User: The target is a GIY-YIG nuclease family protein from Nonomuraea.

Target sequence: MTIASTTLTPGVYKLDGRLYAVKNSRRYTGKQDIKRLEVRRGKLYRRMVSPTVIERLAPELHITLEDAVAFGEQHHFCCMCGRALRAEASIAKAIGPVCEKRIKEATGQ

Starting minibinder sequence: HRERKYYKNLNLVLEMEFDKNGDAYIDFYKEDGNKKIPLTFELFEKFFKLEDKVIDKVEDDDFKEYEKYFDEFVKSLQ

Structure prediction before any mutation:
Amino acid sequence: MTIASTTLTPGVYKLDGRLYAVKNSRRYTGKQDIKRLEVRRGKLYRRMVSPTVIERLAPELHITLEDAVAFGEQHHFCCMCGRALRAEASIAKAIGPVCEKRIKEATGQ
Amino acid sequence: HRERKYYKNLNLVLEMEFDKNGDAYIDFYKEDGNKKIPLTFELFEKFFKLEDKVIDKVEDDDFKEYEKYFDEFVKSLQ
């Protein structure tokens, strides 16, 4: 659920082909909430993460724009914010401009 | 909009929190006083396998239905 470290930029990380969303905890200052992202039956699920995975996450594993666009094209969700991409124009872009900017800032792209 | 179930005999907590998109975040952890204790790897694996099955059968925002599966699961740990 949360980790003691605050070393990760909030965002989405890719490890072993799986996506992990990191956000700062609202309830626990200095802690982060980490969830495994899965899409099933057209819905986005945020599952608990193994402690061994949490230890392996690192800043260089932040999702690239290419991978985030692929996720949006495949699943019709923005992986960064979880918003469903329902309009045809939104699906074609696969990622919104705010989330695109966040990825570029986190990765240097 | 946070739902919580406490299992006294094992000090286990099941929580569901909903965000603005209506997505449910499920947490399962051991509580020791004011501390959240990480699950052992074995218990995490059992929980993850159960959640994997329950996701396909229960709507994310139906905590009472989720609770029924976890009531049986927790009983099996005792």
């Amino acid at each position: 659920m949360t980790i003691a470290s605050t070393t990760l930029t909030p965002g989405v990380y890719k490890l072993d082909g799986r996506l992990y969303a990191v956000k700062n905890s609202r309830r626990y200052t200095g802690k982060q909430d980490i969830k495994r992202l899965e899409v099933r039956r057209g819905k986005l699920y945020r599952r608990m993460v193994s402690p061994t995975v949490i230890e392996r996450l690192a800043p260089e594993l932040h999702i690239t724009l290419e991978d985030a666009v692929a996720f949006g094209e495949q699943h019709h969700f923005c992986c960064m914010c979880g918003r469903a991409l329902r309009a045809e124009a939104s699906i074609a872009k696969a990622i919104g401009p705010v989330c695109e900017k966040r990825i570029k800032e986190a990765t240097g792209q | 909009h946070r739902e919580r179930k406490y299992y006294k005999n094992l000090n286990l907590v099941l929580e569901m929190e909903f965000d603005k998109n209506g997505d449910a975040y499920i947490d399962f952890y051991k509580e020791d006083g004011n501390k959240k204790i990480p699950l052992t790897f074995e218990l995490f694996e059992k929980f993850f396998k159960l959640e994997d099955k329950v996701i396909d059968k229960v709507e994310d925002d139906d905590f009472k239905e989720y609770e029924k599966y976890f009531d049986e699961f927790v009983k099996s740990l005792q």

All structures and binding effects discussed here are computed predictions rather than measurements. What does the binder swap E51->D do?

Advisor: Predicted binding is much weaker. In the parent, helix residue E51 forms a salt bridge with target R47, and the mutant has no reliable docked arrangement. Aspartate keeps the charge but is shorter, so reach may matter in this setting.

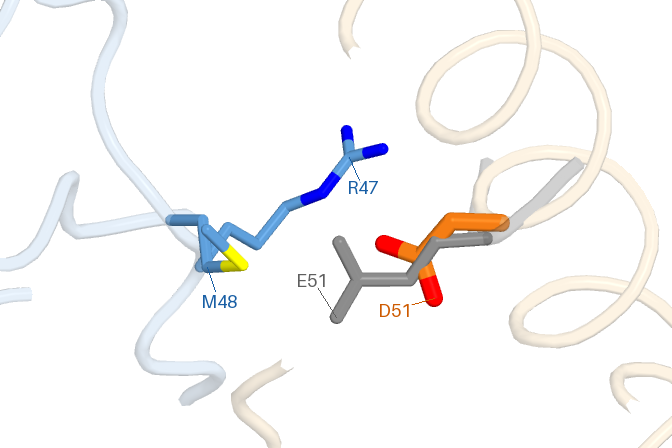
E51->D overlaid on the parent's pose near target R47 and M48, with the old side chain gray, the new one orange and target residues blue. The close-ups each come from a single predicted structure, whose polar contacts are dashed; the text goes by what most predictions agree on, which may be fewer bonds.

User: What about F47->Y in the same binder helix?

Advisor: The modelled interaction gets weaker. Either ring rests against target M48, and binder D27 gains a hydrogen bond to target T2, so the contacts do not explain the decline.

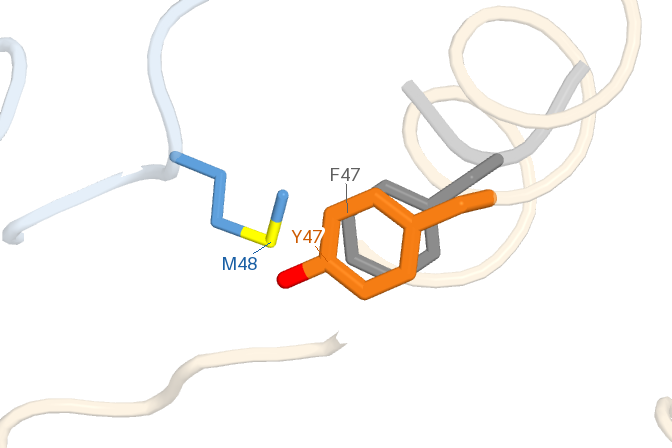
F47->Y beside target M48.

User: And A24->M/F28->Y/F48->I/E59->Q together?

Advisor: This mutant comes out far behind in the prediction. On the binder's third strand, M24 gains backbone hydrogen bonds with target L44 and R46, and Y28 meets target M48. However, I48 loses the phenylalanine's packing on target R36 and R47, and Q59 gives up a loop salt bridge to target K43. Those losses may outweigh the gains.

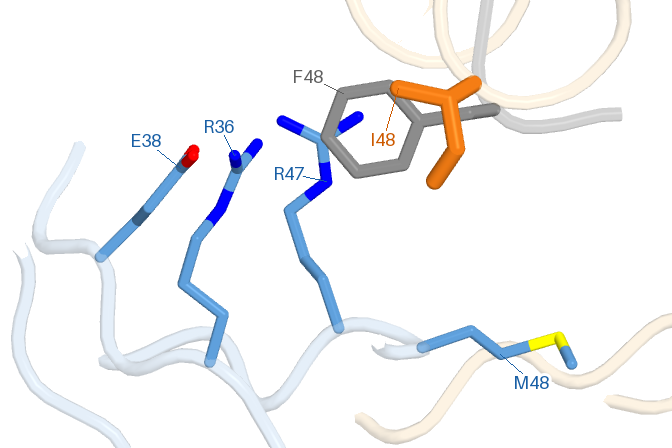
F48->I with target R36, E38, R47 and M48.

User: How does F44->M/D52->Q fare?

Advisor: Predicted affinity decreases sharply, and the binder's placement becomes uncertain. Both swaps alter helix contacts: F44 covers target M48, V49 and S50, while D52 pairs with target R40 and R47. Losing either the broad ring or the charge could be responsible.

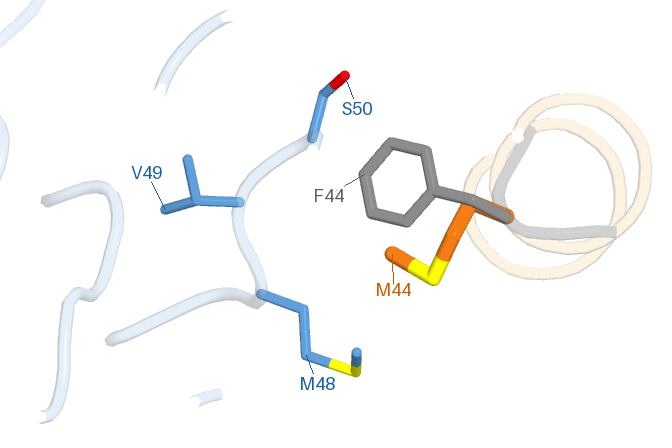
F44->M overlaid on the parent's pose at target M48, V49 and S50.

User: What happens with R2->N/N21->H/D27->E/D52->Q?

Advisor: The combination is predicted to weaken binding greatly, leaving no dependable pose. In the parent, R2 lies near the like-charged target R27, N21 hydrogen-bonds to the backbone of target C81, and D27 pairs with target K35. Neutralizing D52 is shared with the previous mutant, which makes it a suspect, though it is not isolated.

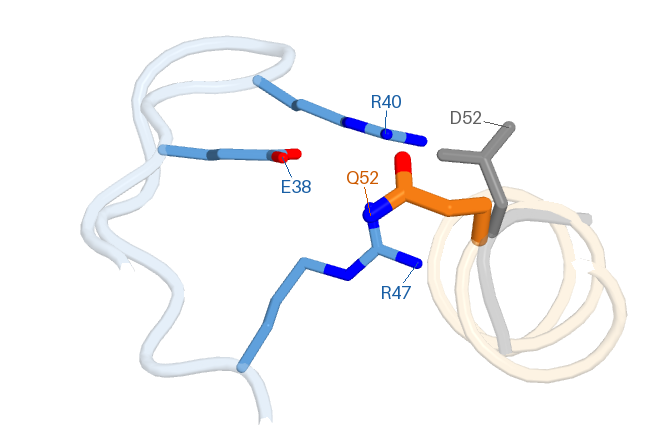
D52->Q overlaid on the parent's pose near target E38, R40 and R47.

User: What about I37->E, on the binder's fourth strand?

Advisor: Predicted binding is weaker. Neither side chain touches the target consistently, and binder K36 merely moves away from the like-charged target R27. The interface offers no clear explanation.

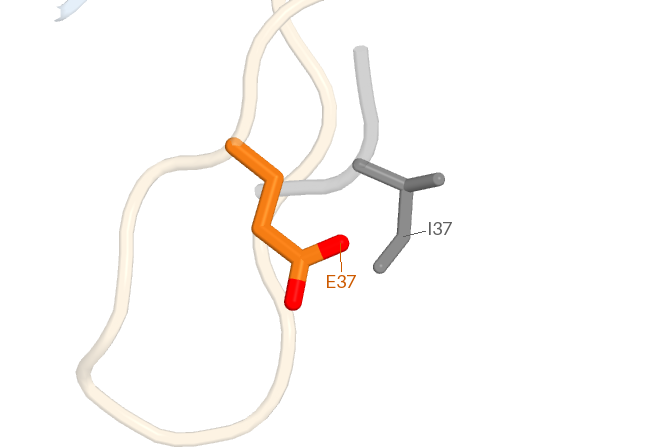
I37->E, with no target residue close enough to draw.

User: And N21->Y/A24->T/D56->E/E59->S?

Advisor: The modelled interaction gets much weaker. E56 preserves the salt bridges to target R40 and R41, and T24, like alanine, only grazes target R46. The likelier costs are in the loops, where Y21 loses the hydrogen bond to target C81 and S59 the salt bridge to target K43.

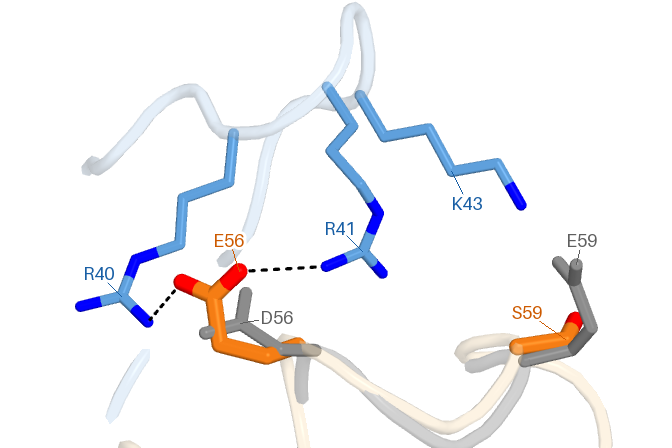
D56->E and E59->S with target R40, R41 and K43.

User: What does D23->S/D27->E/E51->Q/D60->E do?

Advisor: It comes out behind in the prediction. E27 still pairs with target K35, but S23 loses the salt bridge to target R46, Q51 trades its salt bridge to target R47 for a hydrogen bond, and E60 no longer packs on target Y45. Reduced charge pairing may contribute, but the effects cannot be separated.

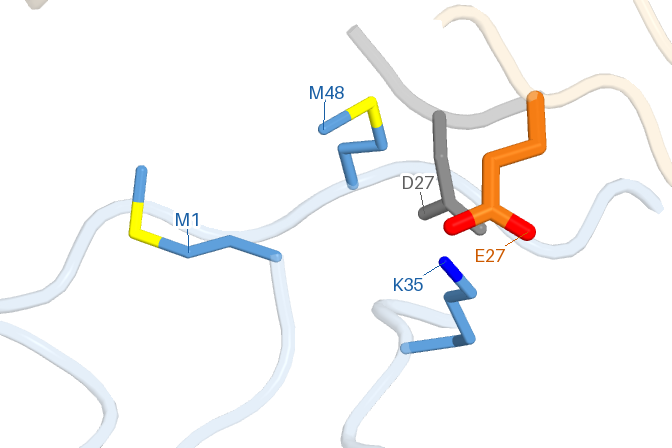
D27->E with target M1, K35 and M48.

User: How about E15->M/N21->M?

Advisor: Predicted affinity falls steeply, with no trustworthy binding geometry. Methionine can reproduce neither the salt bridge from strand residue E15 to target R27 nor a side-chain hydrogen bond like that of N21 to target C81. Either loss could matter.

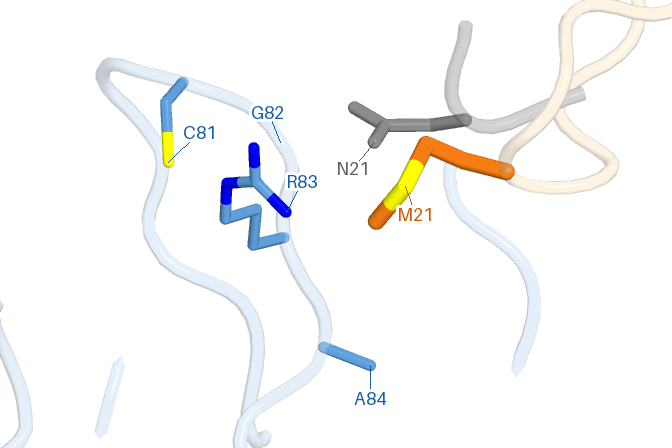
N21->M near target C81, G82, R83 and A84.

User: And K30->I, on the binder's third strand?

Advisor: Predicted binding is far weaker, and the complex is poorly defined. K30 has no lasting contact with the target, so direct interactions do not account for this.

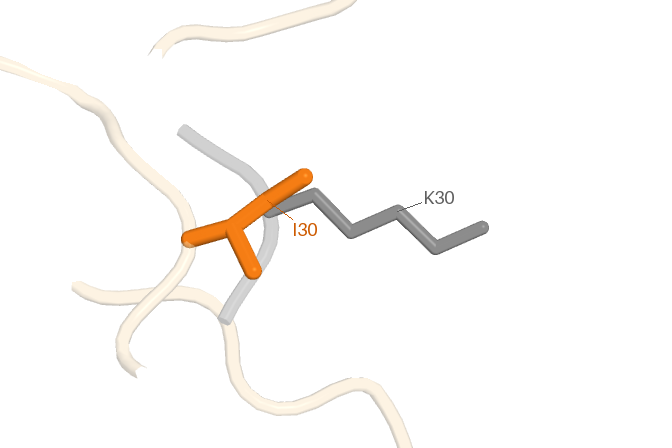
K30->I, with no target residue within drawing range.

User: What happens with I55->R?

Advisor: This swap is predicted to weaken binding severely, and no convincing pose emerges. In the parent's helix, I55 nestles against target R40, Y45 and R47. An arginine would put positive charge between those two arginines, plausibly replacing snug packing with repulsion.

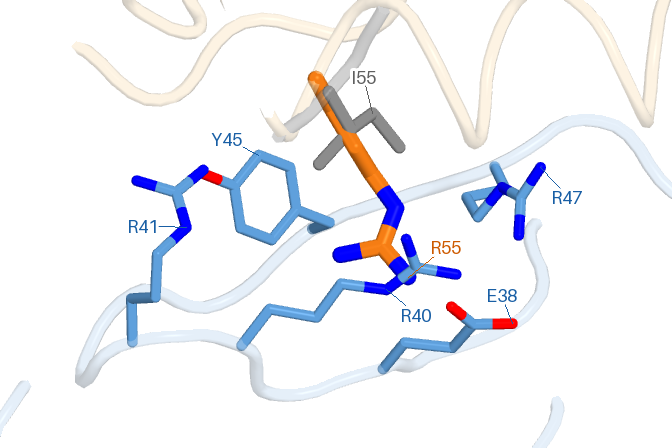
I55->R overlaid on the parent's pose among target E38, R40, R41, Y45 and R47.

User: What about A24->I/F48->Y?

Advisor: Predicted affinity increases, and this mutant becomes the parent. Where alanine only brushed target R46, I24 packs on target K43 and Y45 and forms backbone hydrogen bonds with target L44 and R46, as paired strands do. Y48 keeps the ring's contacts with target R36 and R47 and adds a hydrogen bond to R36. Isoleucine's preference for strands and tyrosine's hydroxyl may both help.

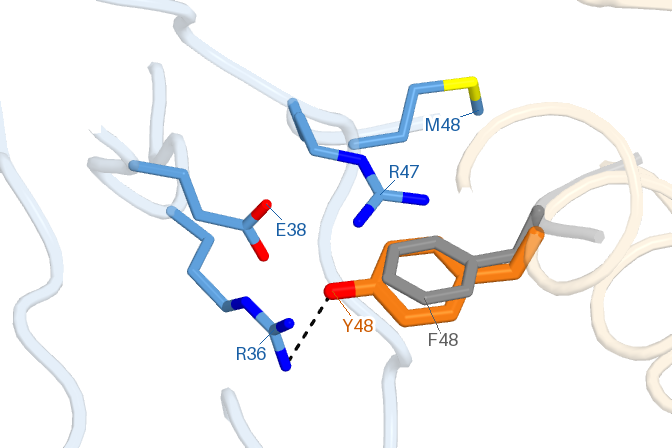
F48->Y with target R36, E38, R47 and M48.

User: From that parent, how does I24->M/D27->T fare?

Advisor: It falls far behind in the prediction. M24 loses the packing and backbone pairing of I24, while T27 reduces the salt bridge with target K35 to a hydrogen bond. Methionine does make that backbone pairing in the earlier mutant carrying it, so its behavior seems to depend on context.

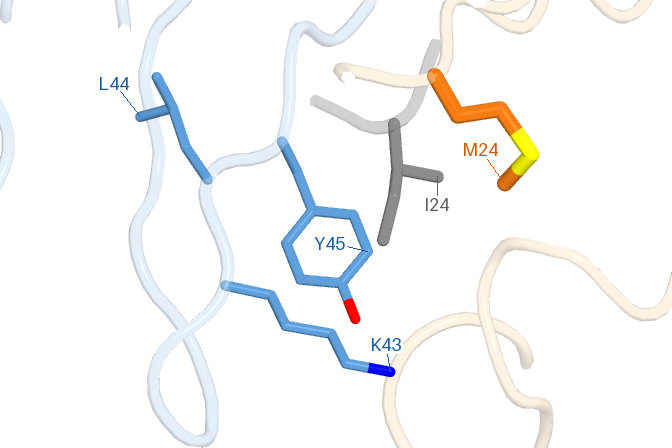
I24->M beside target K43, L44 and Y45.

User: And E51->L?

Advisor: The modelled interaction gets far weaker, and the binder shifts. L51 packs on target M48 instead of pairing with target R47, and binder Y48 loses its hold on target R36. This suggests that a polar link to R47 helps position the helix.

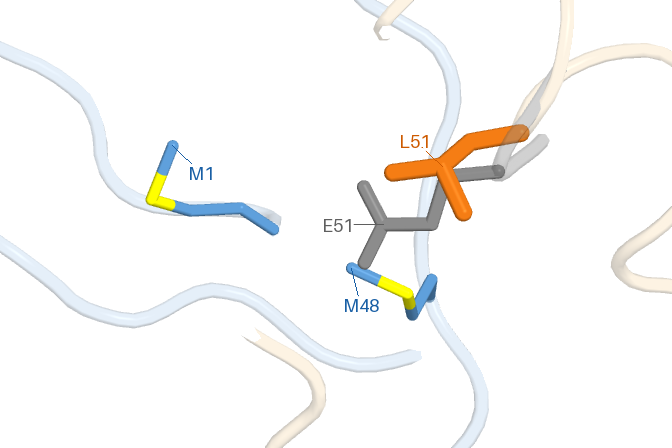
E51->L near target M1 and M48, with the parent binder laid onto the mutant's pose.

User: What does D23->N do?

Advisor: Predicted binding is stronger, so the swap is carried forward. On the third strand, N23 exchanges the salt bridge with target R46 for a hydrogen bond and adds another to the backbone of target G82. Binder Y48 also gains a hydrogen bond to target E38, while packing less on target R36. An amide can both donate and accept hydrogen bonds, which probably suits the space between R46 and G82.

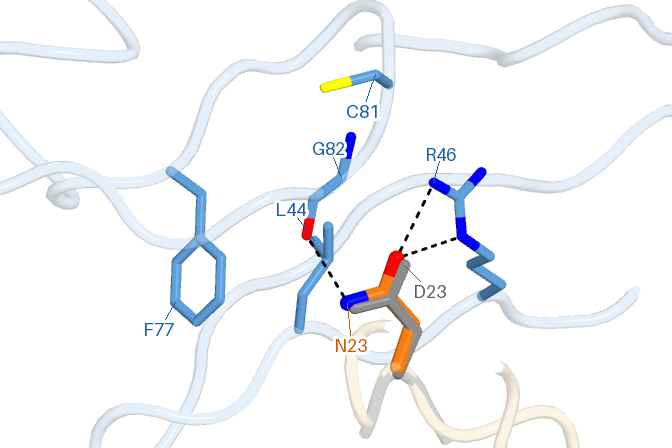
D23->N with target L44, R46, F77, C81 and G82.

User: How about N21->F/I24->R/I26->E/F28->L?

Advisor: Predicted affinity decreases greatly. F21 packs on target C81, G82 and R83 but loses the hydrogen bond to C81. R24 gives up packing on target K43 and backbone pairing with target L44, and binder N23 loses its hydrogen bond to target R46. E26 gains a backbone hydrogen bond to target K35, while L28 remains marginal. The disturbed strand contacts are a plausible cause.

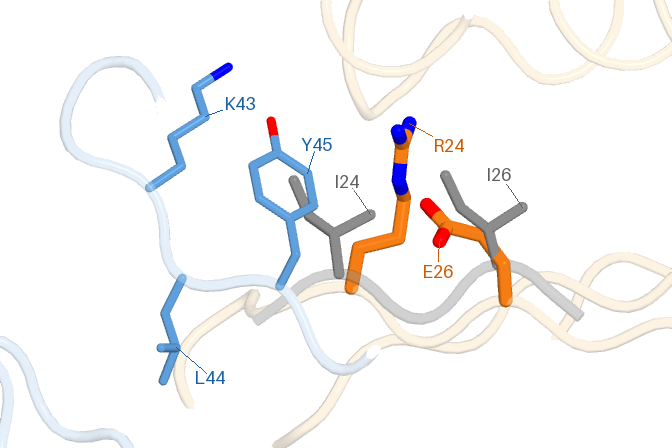
I24->R and I26->E with target K43, L44 and Y45.

User: And Y6->F/F28->M/N34->D/E51->D?

Advisor: This mutant comes out ahead in the prediction and becomes the parent. D51 keeps the salt bridge to target R47. F6 stays off the interface, M28 skims target M48 as phenylalanine does, and loop residue D34 comes just within reach of target R27 and Y28. Elsewhere, binder D19 gains a salt bridge to target R46, I26 packs on target Y45, and D27 on target M48. No single swap can take the credit. Since E51->D alone is strongly unfavorable in the starting design, its effect apparently depends on the surrounding sequence.

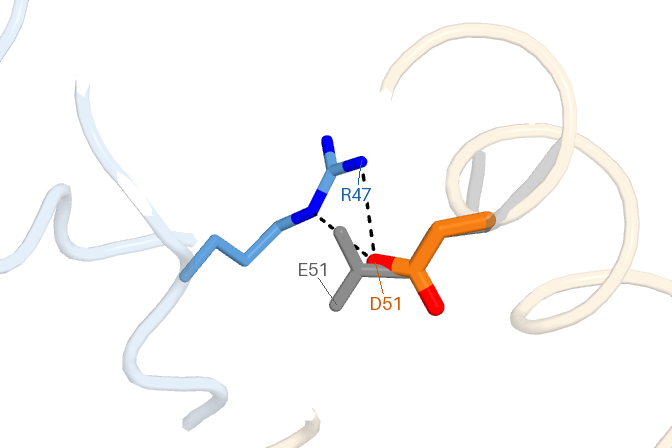
E51->D beside target R47.

User: Which design is best overall, and what does this target want from a binder?

Advisor: The best carries Y6->F/D23->N/A24->I/F28->M/N34->D/F48->Y/E51->D, with a confidently modelled interface and predicted binding far stronger than at the start.

Final sequence: HRERKFYKNLNLVLEMEFDKNGNIYIDMYKEDGDKKIPLTFELFEKFYKLDDKVIDKVEDDDFKEYEKYFDEFVKSLQ

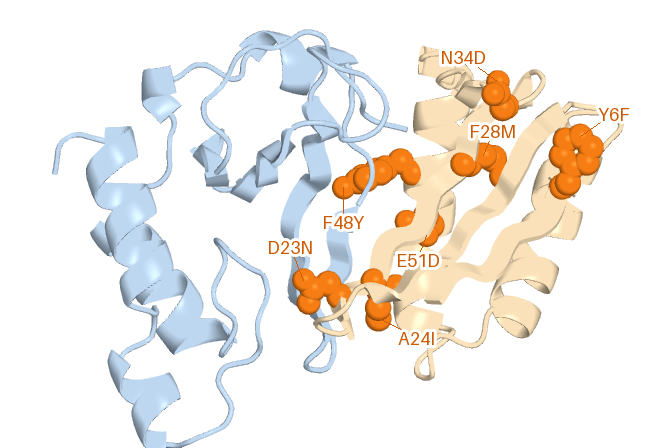
The final complex, with the target pale blue, the binder pale orange and side chains that differ from the start as orange spheres.

The predictions favor a binder that meets this arginine- and lysine-rich surface with a strand and a helix. In and near the strand, they favor N21 and N23 for hydrogen bonds to the target's C81 and G82 backbone, I24 for packing and strand pairing along target K43 to R46, Y25 against target K35 and R46, and an acid at 27 for K35.

On the helix, they favor phenylalanines at binder positions 44 and 47 over target M48, tyrosine at 48 beside target R36 and E38, and hydrophobic I55 against target R40, Y45 and R47. Acids at binder positions 51, 52 and 56 complement target R47, R40 and R41. Several of these preferences rest on combined swaps or on contacts alone.

The predictions argue against arginine at binder position 55, leucine at 51 and tyrosine at 47, and against K30->I and I37->E despite their lack of steady target contact. Charge pairing is not always best, as N23 shows, and a swap disfavored in one parent may be tolerated in another.